# Side-chain edits to a minibinder against a Streptomyces STAS domain protein

The target was a STAS domain-containing protein from Streptomyces, and the sequence used may represent a single domain of it. The site was a mostly helical surface with adjoining loops, combining nonpolar and charged side chains. All structures and binding effects described here were computed and would need to be confirmed by experiment.

Target sequence: MTVDPHHPSRSAPVTIAEADERHAVLAFAGDLDAPALGVLEELLLDPRLRRPGAWTLDMGDLTHIDLACAYALLRAVTRAPEPAVLTVRGARPAVHRTLRHAGLDTVATFVA

Starting binder, 63 residues: NKEEEEEEDDEDDALAEELLAGTSKESLRDILEFLKEFIKNNPGVDPRMRRGYRRVYRRYRRQ

Co-folded model of the target and the binder:
């Protein structure tokens, strides 16, 4: 089965949309559940995420997130080599609630 | 008495159990190791982090 390069999100509910030395944007879509945890953890180890001092999590298209995935995000942010400014954009109420349950709201600013 | 707090904890526990149901034992162990270290390094951490640890631990023990 061949994945169409034009639709890479078919196998990845999270992607690095932008990354430079100062800022990274992670784009989320669909369901970030238990099957997605491995893909998420692999993406969070990408070297492009170690340099930026600021991350934006674009969650406008994210409909669901499991608690294990929320903890993986917290772990990644808290092991950054320098204090990361974390912004979460567009999290729907249910997603926001799960992220808050995991404590991500203690290290992130939530915006519409 | 703690009856009101107990009810909220029960709802949070049910939600957390559902949100962890598909998580492998190895992944639960990784989460526990992270939370244990996080709480150790941040003794004034929000109580939700300790409650979260207990919930993941309970799930881990059941597998």
């Amino acid at each position: 089965m061949t994945v169409d390069p034009h639709h890479p999100s078919r196998s990845a509910p999270v992607t690095i949309a932008e990354a430079d030395e100062r800022h990274a944007v992670l784009a989320f879509a669909g369901d970030l559940d238990a099957p997605a945890l491995g893909v998420l953890e692999e993406l969070l180890l990408d070297p492009r995420l170690r340099r930026p001092g600021a991350w934006t999590l674009d969650m406008g298209d994210l409909t669901h997130i499991d608690l294990a995935c929320a903890y993986a995000l917290l772990r990644a942010v808290t092991r950054a080599p320098e204090p990361a400014v974390l912004t979460v954009r567009g999290a729907r109420p249910a997603v926001h609630r799960t992220l808050r349950h995991a404590g991500l709201d203690t290290v992130a600013t939530f915006v519409a | 008495n703690k009856e009101e707090e107990e009810e909220e904890d029960d709802e949070d526990d049910a939600l957390a159990e559902e949100l962890l149901a598909g998580t492998s034992k190895e992944s639960l162990r990784d989460i526990l190791e992270f939370l244990k270290e996080f709480i150790k390094n941040n003794p004034g951490v929000d109580p939700r982090m300790r409650r979260g640890y207990r919930r993941v631990y309970r799930r881990y023990r059941r597998q």

In the starting model, binder helix 1 lay against target D66, L67, T98 and H101, and the following loop met A68. Binder helix 2 ran along target A68, Y71, L74, R75 and T78, while helix 3 reached target R100, H101 and D105. Each step was made from, and compared with, the best design up to that point, called the parent.

## 1. T23→Y

Binder T23, a loop residue resting against target A68, was replaced with tyrosine. The resulting complex was predicted to be much looser than the parent's.

Y23 spread across target A34, L37, D66 and A68, and hydrogen-bonded to D66 and the backbone of A34. These added contacts did not explain the loss. One possibility is that accommodating the large ring strained the loop or the seating of the adjacent helices.

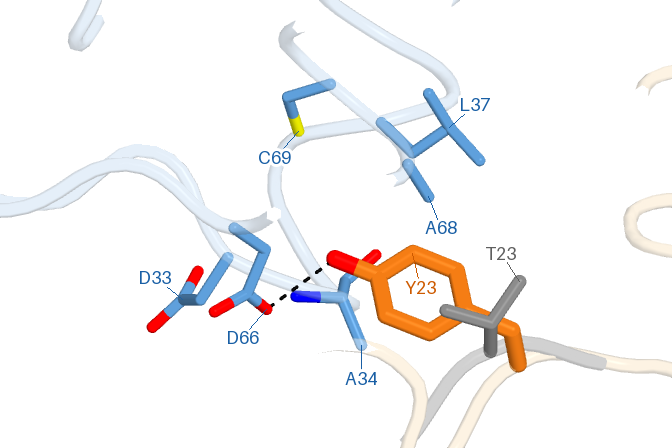
Binder T23→Y beside target A34, L37, D66 and A68, with the old side chain in gray, the new one in orange and target residues in blue. In every panel, a dashed line is a polar contact in that particular model; the text goes by what most predictions agree on, which may be fewer bonds.

## 2. M49→V

M49, in binder helix 3, only grazed target L74, A102 and G103 and was changed to valine. In the computed comparison, the edit neither helped nor hurt binding.

V49 remained at the fringe of target A102 and G103 and no longer reached L74. The methionine had probably contributed too little for its shortening to matter.

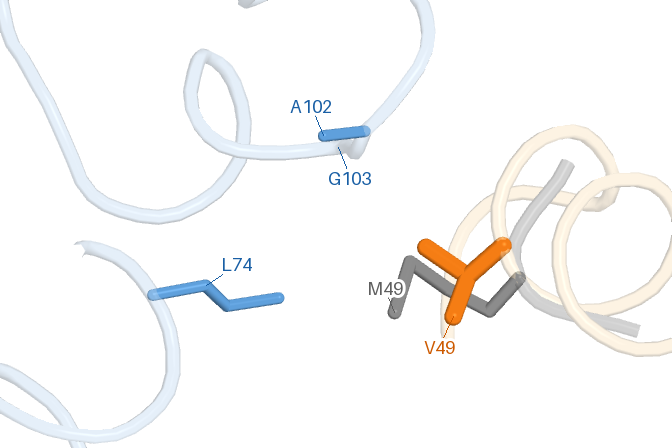
Binder M49→V with target L74, A102 and G103.

## 3. D12→T

D12, in binder helix 1, lay against target H101 and was exchanged for threonine. The edit left a design expected to bind about as well as the parent.

T12 had no lasting contact with the target, suggesting that the aspartate's contact with the histidine was dispensable.

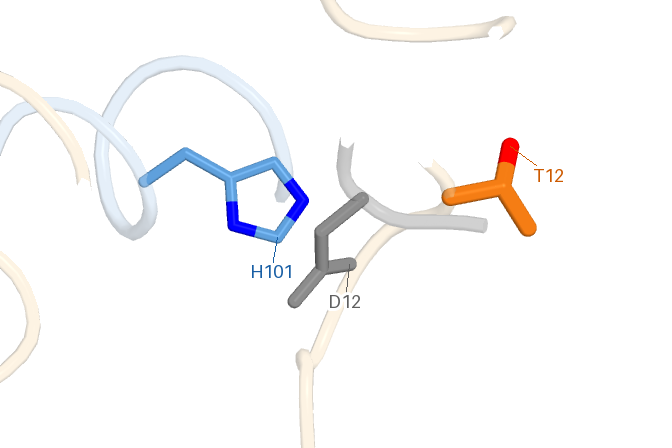
Binder D12→T with target H101.

## 4. T23→M and L35→N

Binder T23, next to target A68, became methionine, and L35, which sat against target Y71 from helix 2, became asparagine. The complex bearing both edits was predicted to be far looser than the parent's.

No reliable binding geometry emerged, so new contacts could not be assigned. A polar amide may have been a poor substitute for leucine against the aromatic ring, and methionine may have crowded the loop. The step did not separate the two effects.

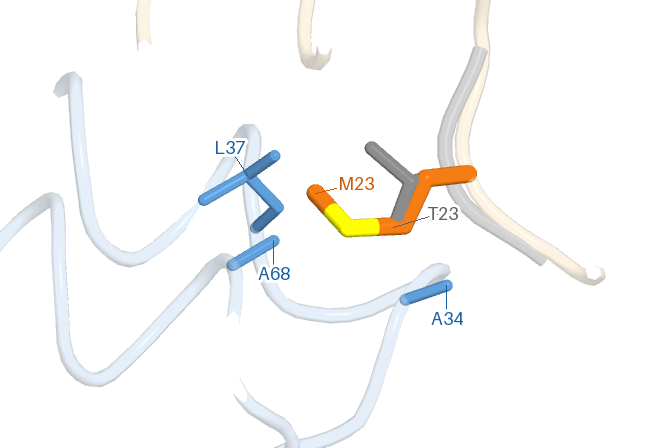
Binder T23→M with target A34, L37 and A68, the variant superimposed on the parent's pose.

## 5. F34→A

F34, in binder helix 2, covered target L74 and R75 and was trimmed to alanine. When binding was modelled, the edit hurt it severely.

The variant could not be placed on the target with confidence. A phenyl ring can bury both a leucine and the aliphatic stem of an arginine, and a methyl group probably left that surface uncovered.

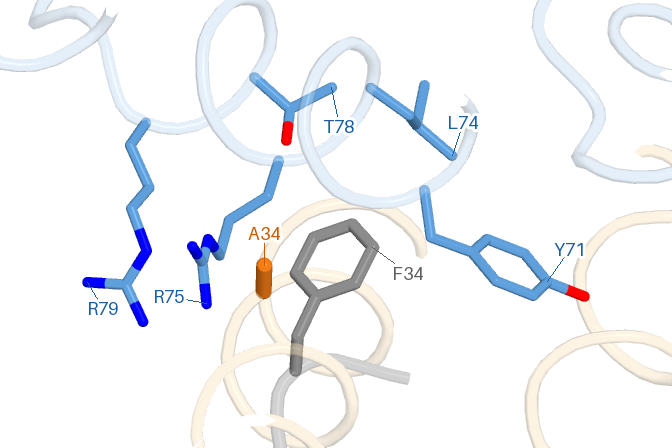
Binder F34→A with target Y71, L74, R75 and T78.

## 6. T23→W

Binder T23, the loop contact with target A68, was changed to tryptophan. This made the design a much weaker binder in the prediction.

W23 still touched target A68 and formed a hydrogen bond to D66, while binder V56 gained contact with target Y71. As with tyrosine, the new contacts did not account for the outcome. Together, the two edits suggested that this loop position tolerated bulky rings poorly.

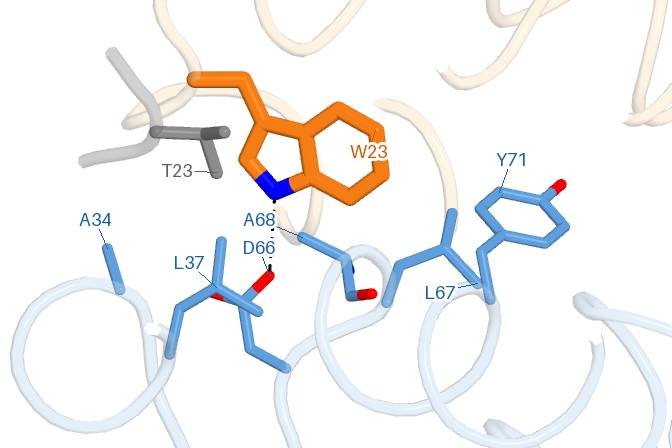
Binder T23→W with target A34, L37, D66, A68 and Y71.

## 7. I31→T

I31, in binder helix 2, bridged target A68 and Y71 and was replaced with threonine. The modelled complex was likely looser than that of the parent.

T31 kept target Y71 but lost A68, and binder M49 settled against target G103. Threonine is branched like isoleucine but shorter and more polar, so it probably filled this nonpolar space less well.

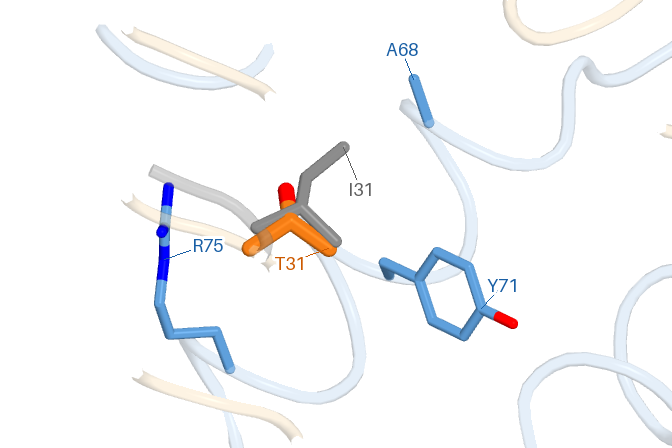
Binder I31→T with target A68, Y71 and R75.

## 8. R48→A

R48, in binder helix 3, was changed to alanine. It had formed a salt bridge with target D105 and a hydrogen bond to the backbone of target R100, while lying near that residue's positive charge. Evaluation predicted no appreciable gain or loss of binding.

A48 made no persistent target contact, and binder L15 came to rest against target H101. The arginine's favorable interactions may have been offset by charge repulsion and the cost of shedding water.

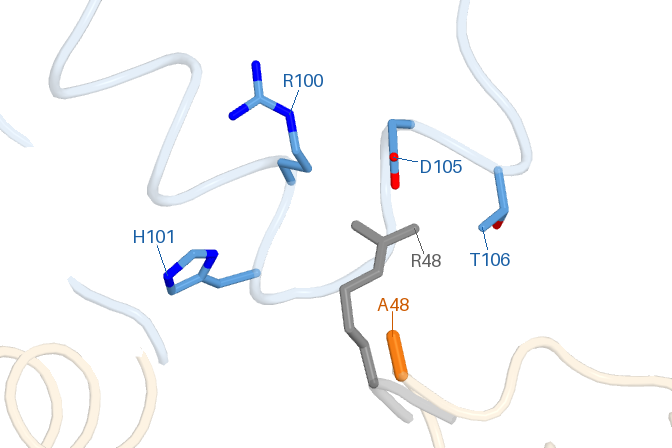
Binder R48→A with target R100, H101 and D105.

## 9. L19→I and L20→Q

Adjacent leucines in binder helix 1 became isoleucine and glutamine. L19 had contacted target D66 and T98 and shared a backbone-to-backbone hydrogen bond with target L67, against which binder L20 also leaned. The pair of edits left a design predicted to bind more weakly.

I19 touched target L67 but lost the hydrogen bond and the contacts with D66 and T98. Q20 instead met target D33 and A34 and made a backbone hydrogen bond with D66. This rearrangement probably seated the helix less well, although neither edit could be blamed individually.

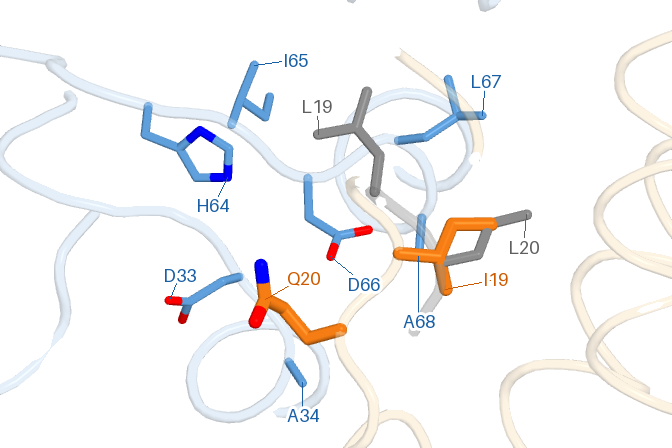
Binder L19→I and L20→Q with target D33, A34, D66 and L67.

## 10. L35→F

Binder L35, the helix 2 neighbor of target Y71, was enlarged to phenylalanine. The complex with this edit was expected to be much looser than with the parent.

The model gave no dependable pose from which to read contacts. The larger, rigid ring may not have fitted beside the target tyrosine, in which case shape mattered here as well as nonpolar character.

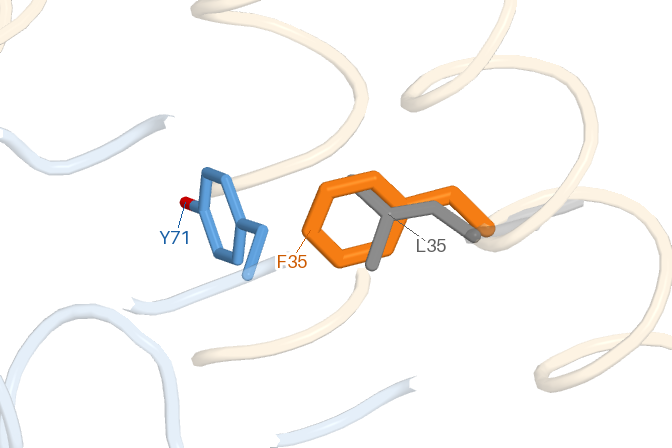
Binder L35→F with target Y71.

## 11. L19→F

Binder L19 in helix 1, which touched target D66 and T98 and was hydrogen-bonded to the L67 backbone, became phenylalanine. Binding was computed for this edit, which hurt it.

F19 preserved the backbone hydrogen bond but lay against target H64 instead of D66 and T98. The isoleucine variant had lost the same contacts, suggesting that leucine's shape suited this spot better.

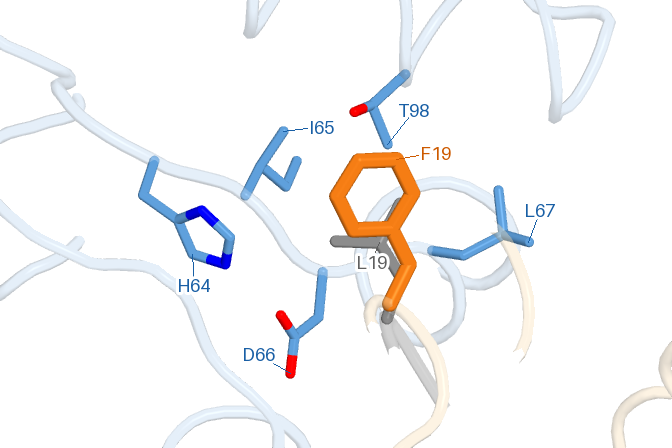
Binder L19→F with target H64, D66, L67 and T98.

## 12. F38→Y and M49→I

Binder F38, which met target T78 from helix 2, became tyrosine. In helix 3, M49, which skimmed target L74, A102 and G103, became isoleucine. Together the edits gave a much stronger predicted binder, and both were carried forward in the new parent.

Y38 retained target T78, I49 sat against target G103, and binder loop residue D46 gained contact with target T106. Tyrosine kept the ring while adding a hydroxyl suited to a partly exposed position, and isoleucine may have seated helix 3 and the nearby loop more snugly. The modest contact changes did not fully explain so large a gain, and neither edit was tested alone.

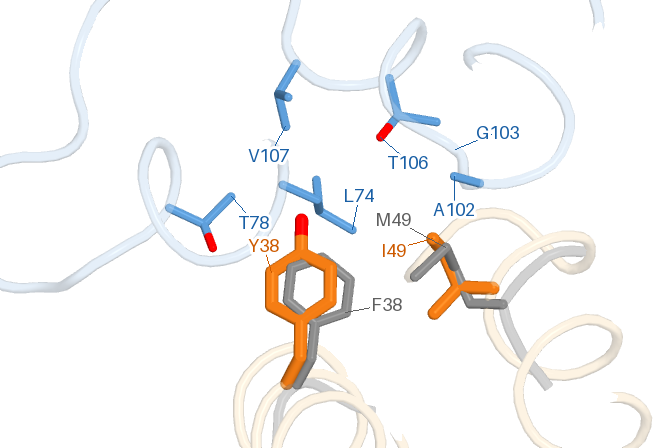
Binder F38→Y and M49→I with target L74, T78, G103 and T106.

## 13. A16→V

A16, in binder helix 1, was only just within reach of target L67 and was replaced with valine. The predicted complex was about as tight as the parent's.

V16 made fuller contact with target L67. Any benefit from the added burial may have been cancelled by valine's lower preference for helices, and alanine was retained.

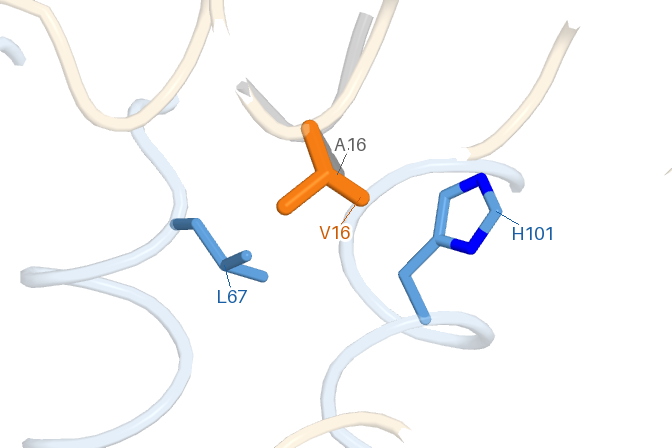
Binder A16→V with target L67 and H101.

## 14. E8→G

E8, in binder helix 1, had no sustained contact with the target and was changed to glycine. The edit neither helped nor hurt computed binding.

G8 likewise stayed clear of the target. The position probably lay too far from the interface for its charge or flexibility to matter much, and the parent was kept.

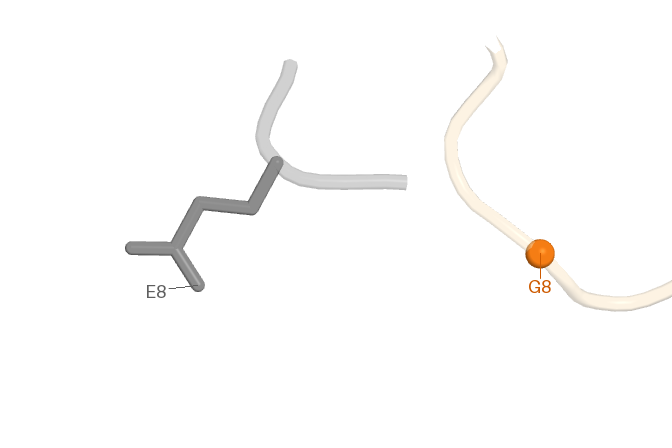
Binder E8→G, with the parent superimposed on the new pose and no target residue near enough to be drawn.

## 15. D12→E

Binder D12, beside target H101, was lengthened to glutamate within helix 1. By prediction, this left an equally good binder.

E12 formed a hydrogen bond to target H101, which may have gained little in competition with water. With threonine also tolerated, the position appeared permissive. The edit was not carried forward.

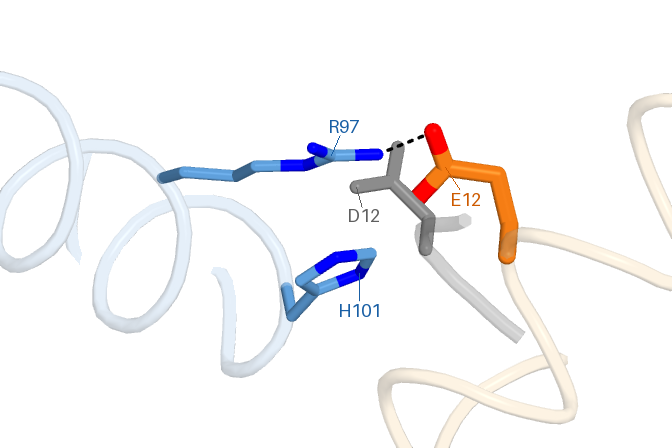
Binder D12→E with target R97 and H101.

## 16. L15→E

L15, in binder helix 1, made no stable target contact in the parent and was replaced with glutamate. The resulting complex was predicted to be tighter, and this design became the parent.

E15 formed a salt bridge with target R97, and both hydrogen-bonded to and rested against target H101. The gain probably came from exchanging an unengaged nonpolar side chain for an acid that complemented this basic patch.

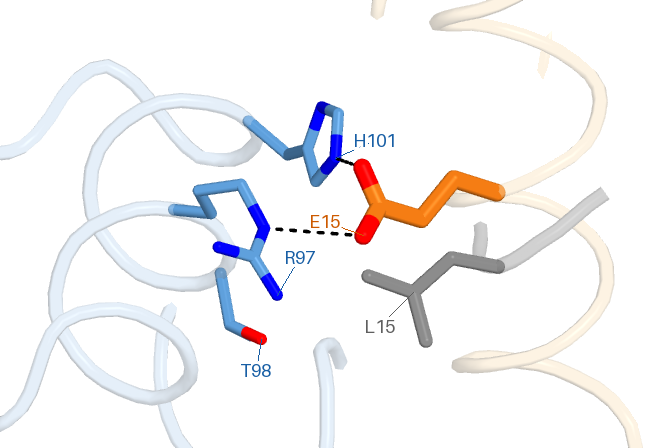
Binder L15→E with target R97, T98 and H101.

## 17. T23→Y and I49→F

Binder T23, the loop residue against target A68, became tyrosine. I49 in helix 3, which in this parent only brushed target L74, A102 and G103, became phenylalanine. Modelled binding suffered greatly.

Y23 again contacted target A34, L37, D66 and A68, with hydrogen bonds to D66 and the A34 backbone. F49 pressed against target L74 and G103, while binder E15 lost both its hydrogen bond and its packing with target H101. T23→Y alone had caused a large loss in step 1 and could have sufficed here, so the effect of I49→F remained unresolved.

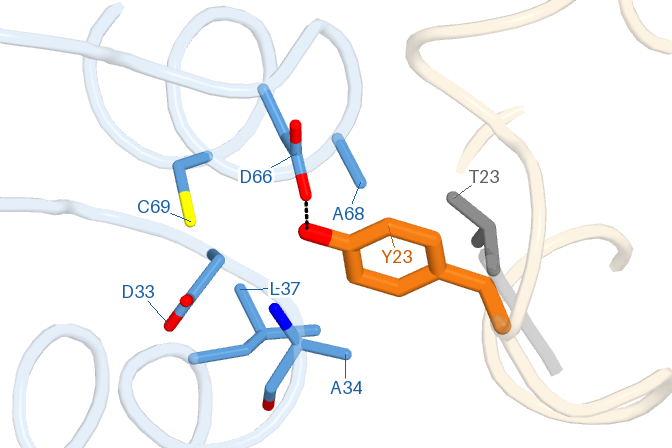
Binder T23→Y with target A34, L37, D66 and A68.

## Final design and preferences of the site

The best design overall came from step 16. It carried L15→E, F38→Y and M49→I, had a confidently modelled interface, and was predicted to bind much more strongly than the starting binder.

Final sequence: NKEEEEEEDDEDDAEAEELLAGTSKESLRDILEFLKEYIKNNPGVDPRIRRGYRRVYRRYRRQ

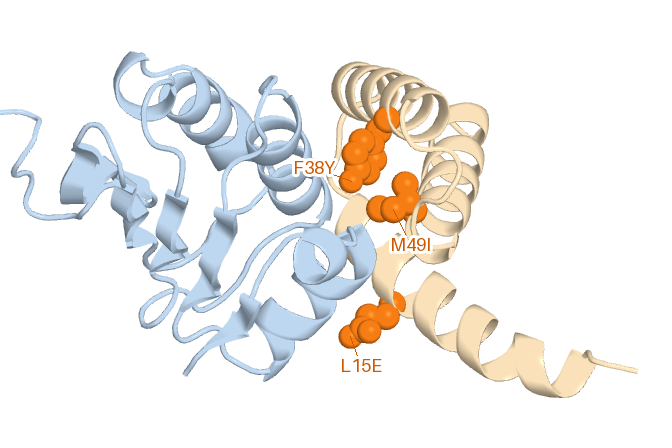
The final complex, with the target in pale blue, the binder in pale orange and the side chains from L15→E, F38→Y and M49→I as orange spheres.

The predictions favored a closely fitted nonpolar face on binder helix 2, with I31 against target A68 and Y71, the ring of F34 over target L74 and R75, and L35 beside target Y71. Binder Y38 at target T78 and I49 near target G103 were favored as a pair. On helix 1, the models preferred leucine at 19, touching target T98 and sharing a backbone hydrogen bond with L67, with binder L20 alongside. They also favored glutamate at 15, facing target R97 and H101. Binder positions 8, 12, 16 and 48 tolerated the substitutions tried.

The predictions argued against stripping the ring from binder position 34, placing a smaller polar residue at 31, or substituting phenylalanine for leucine at 19 or 35. At loop position 23, they favored the small threonine against target A68 and strongly disfavored large aromatic side chains, even when these added contacts and hydrogen bonds.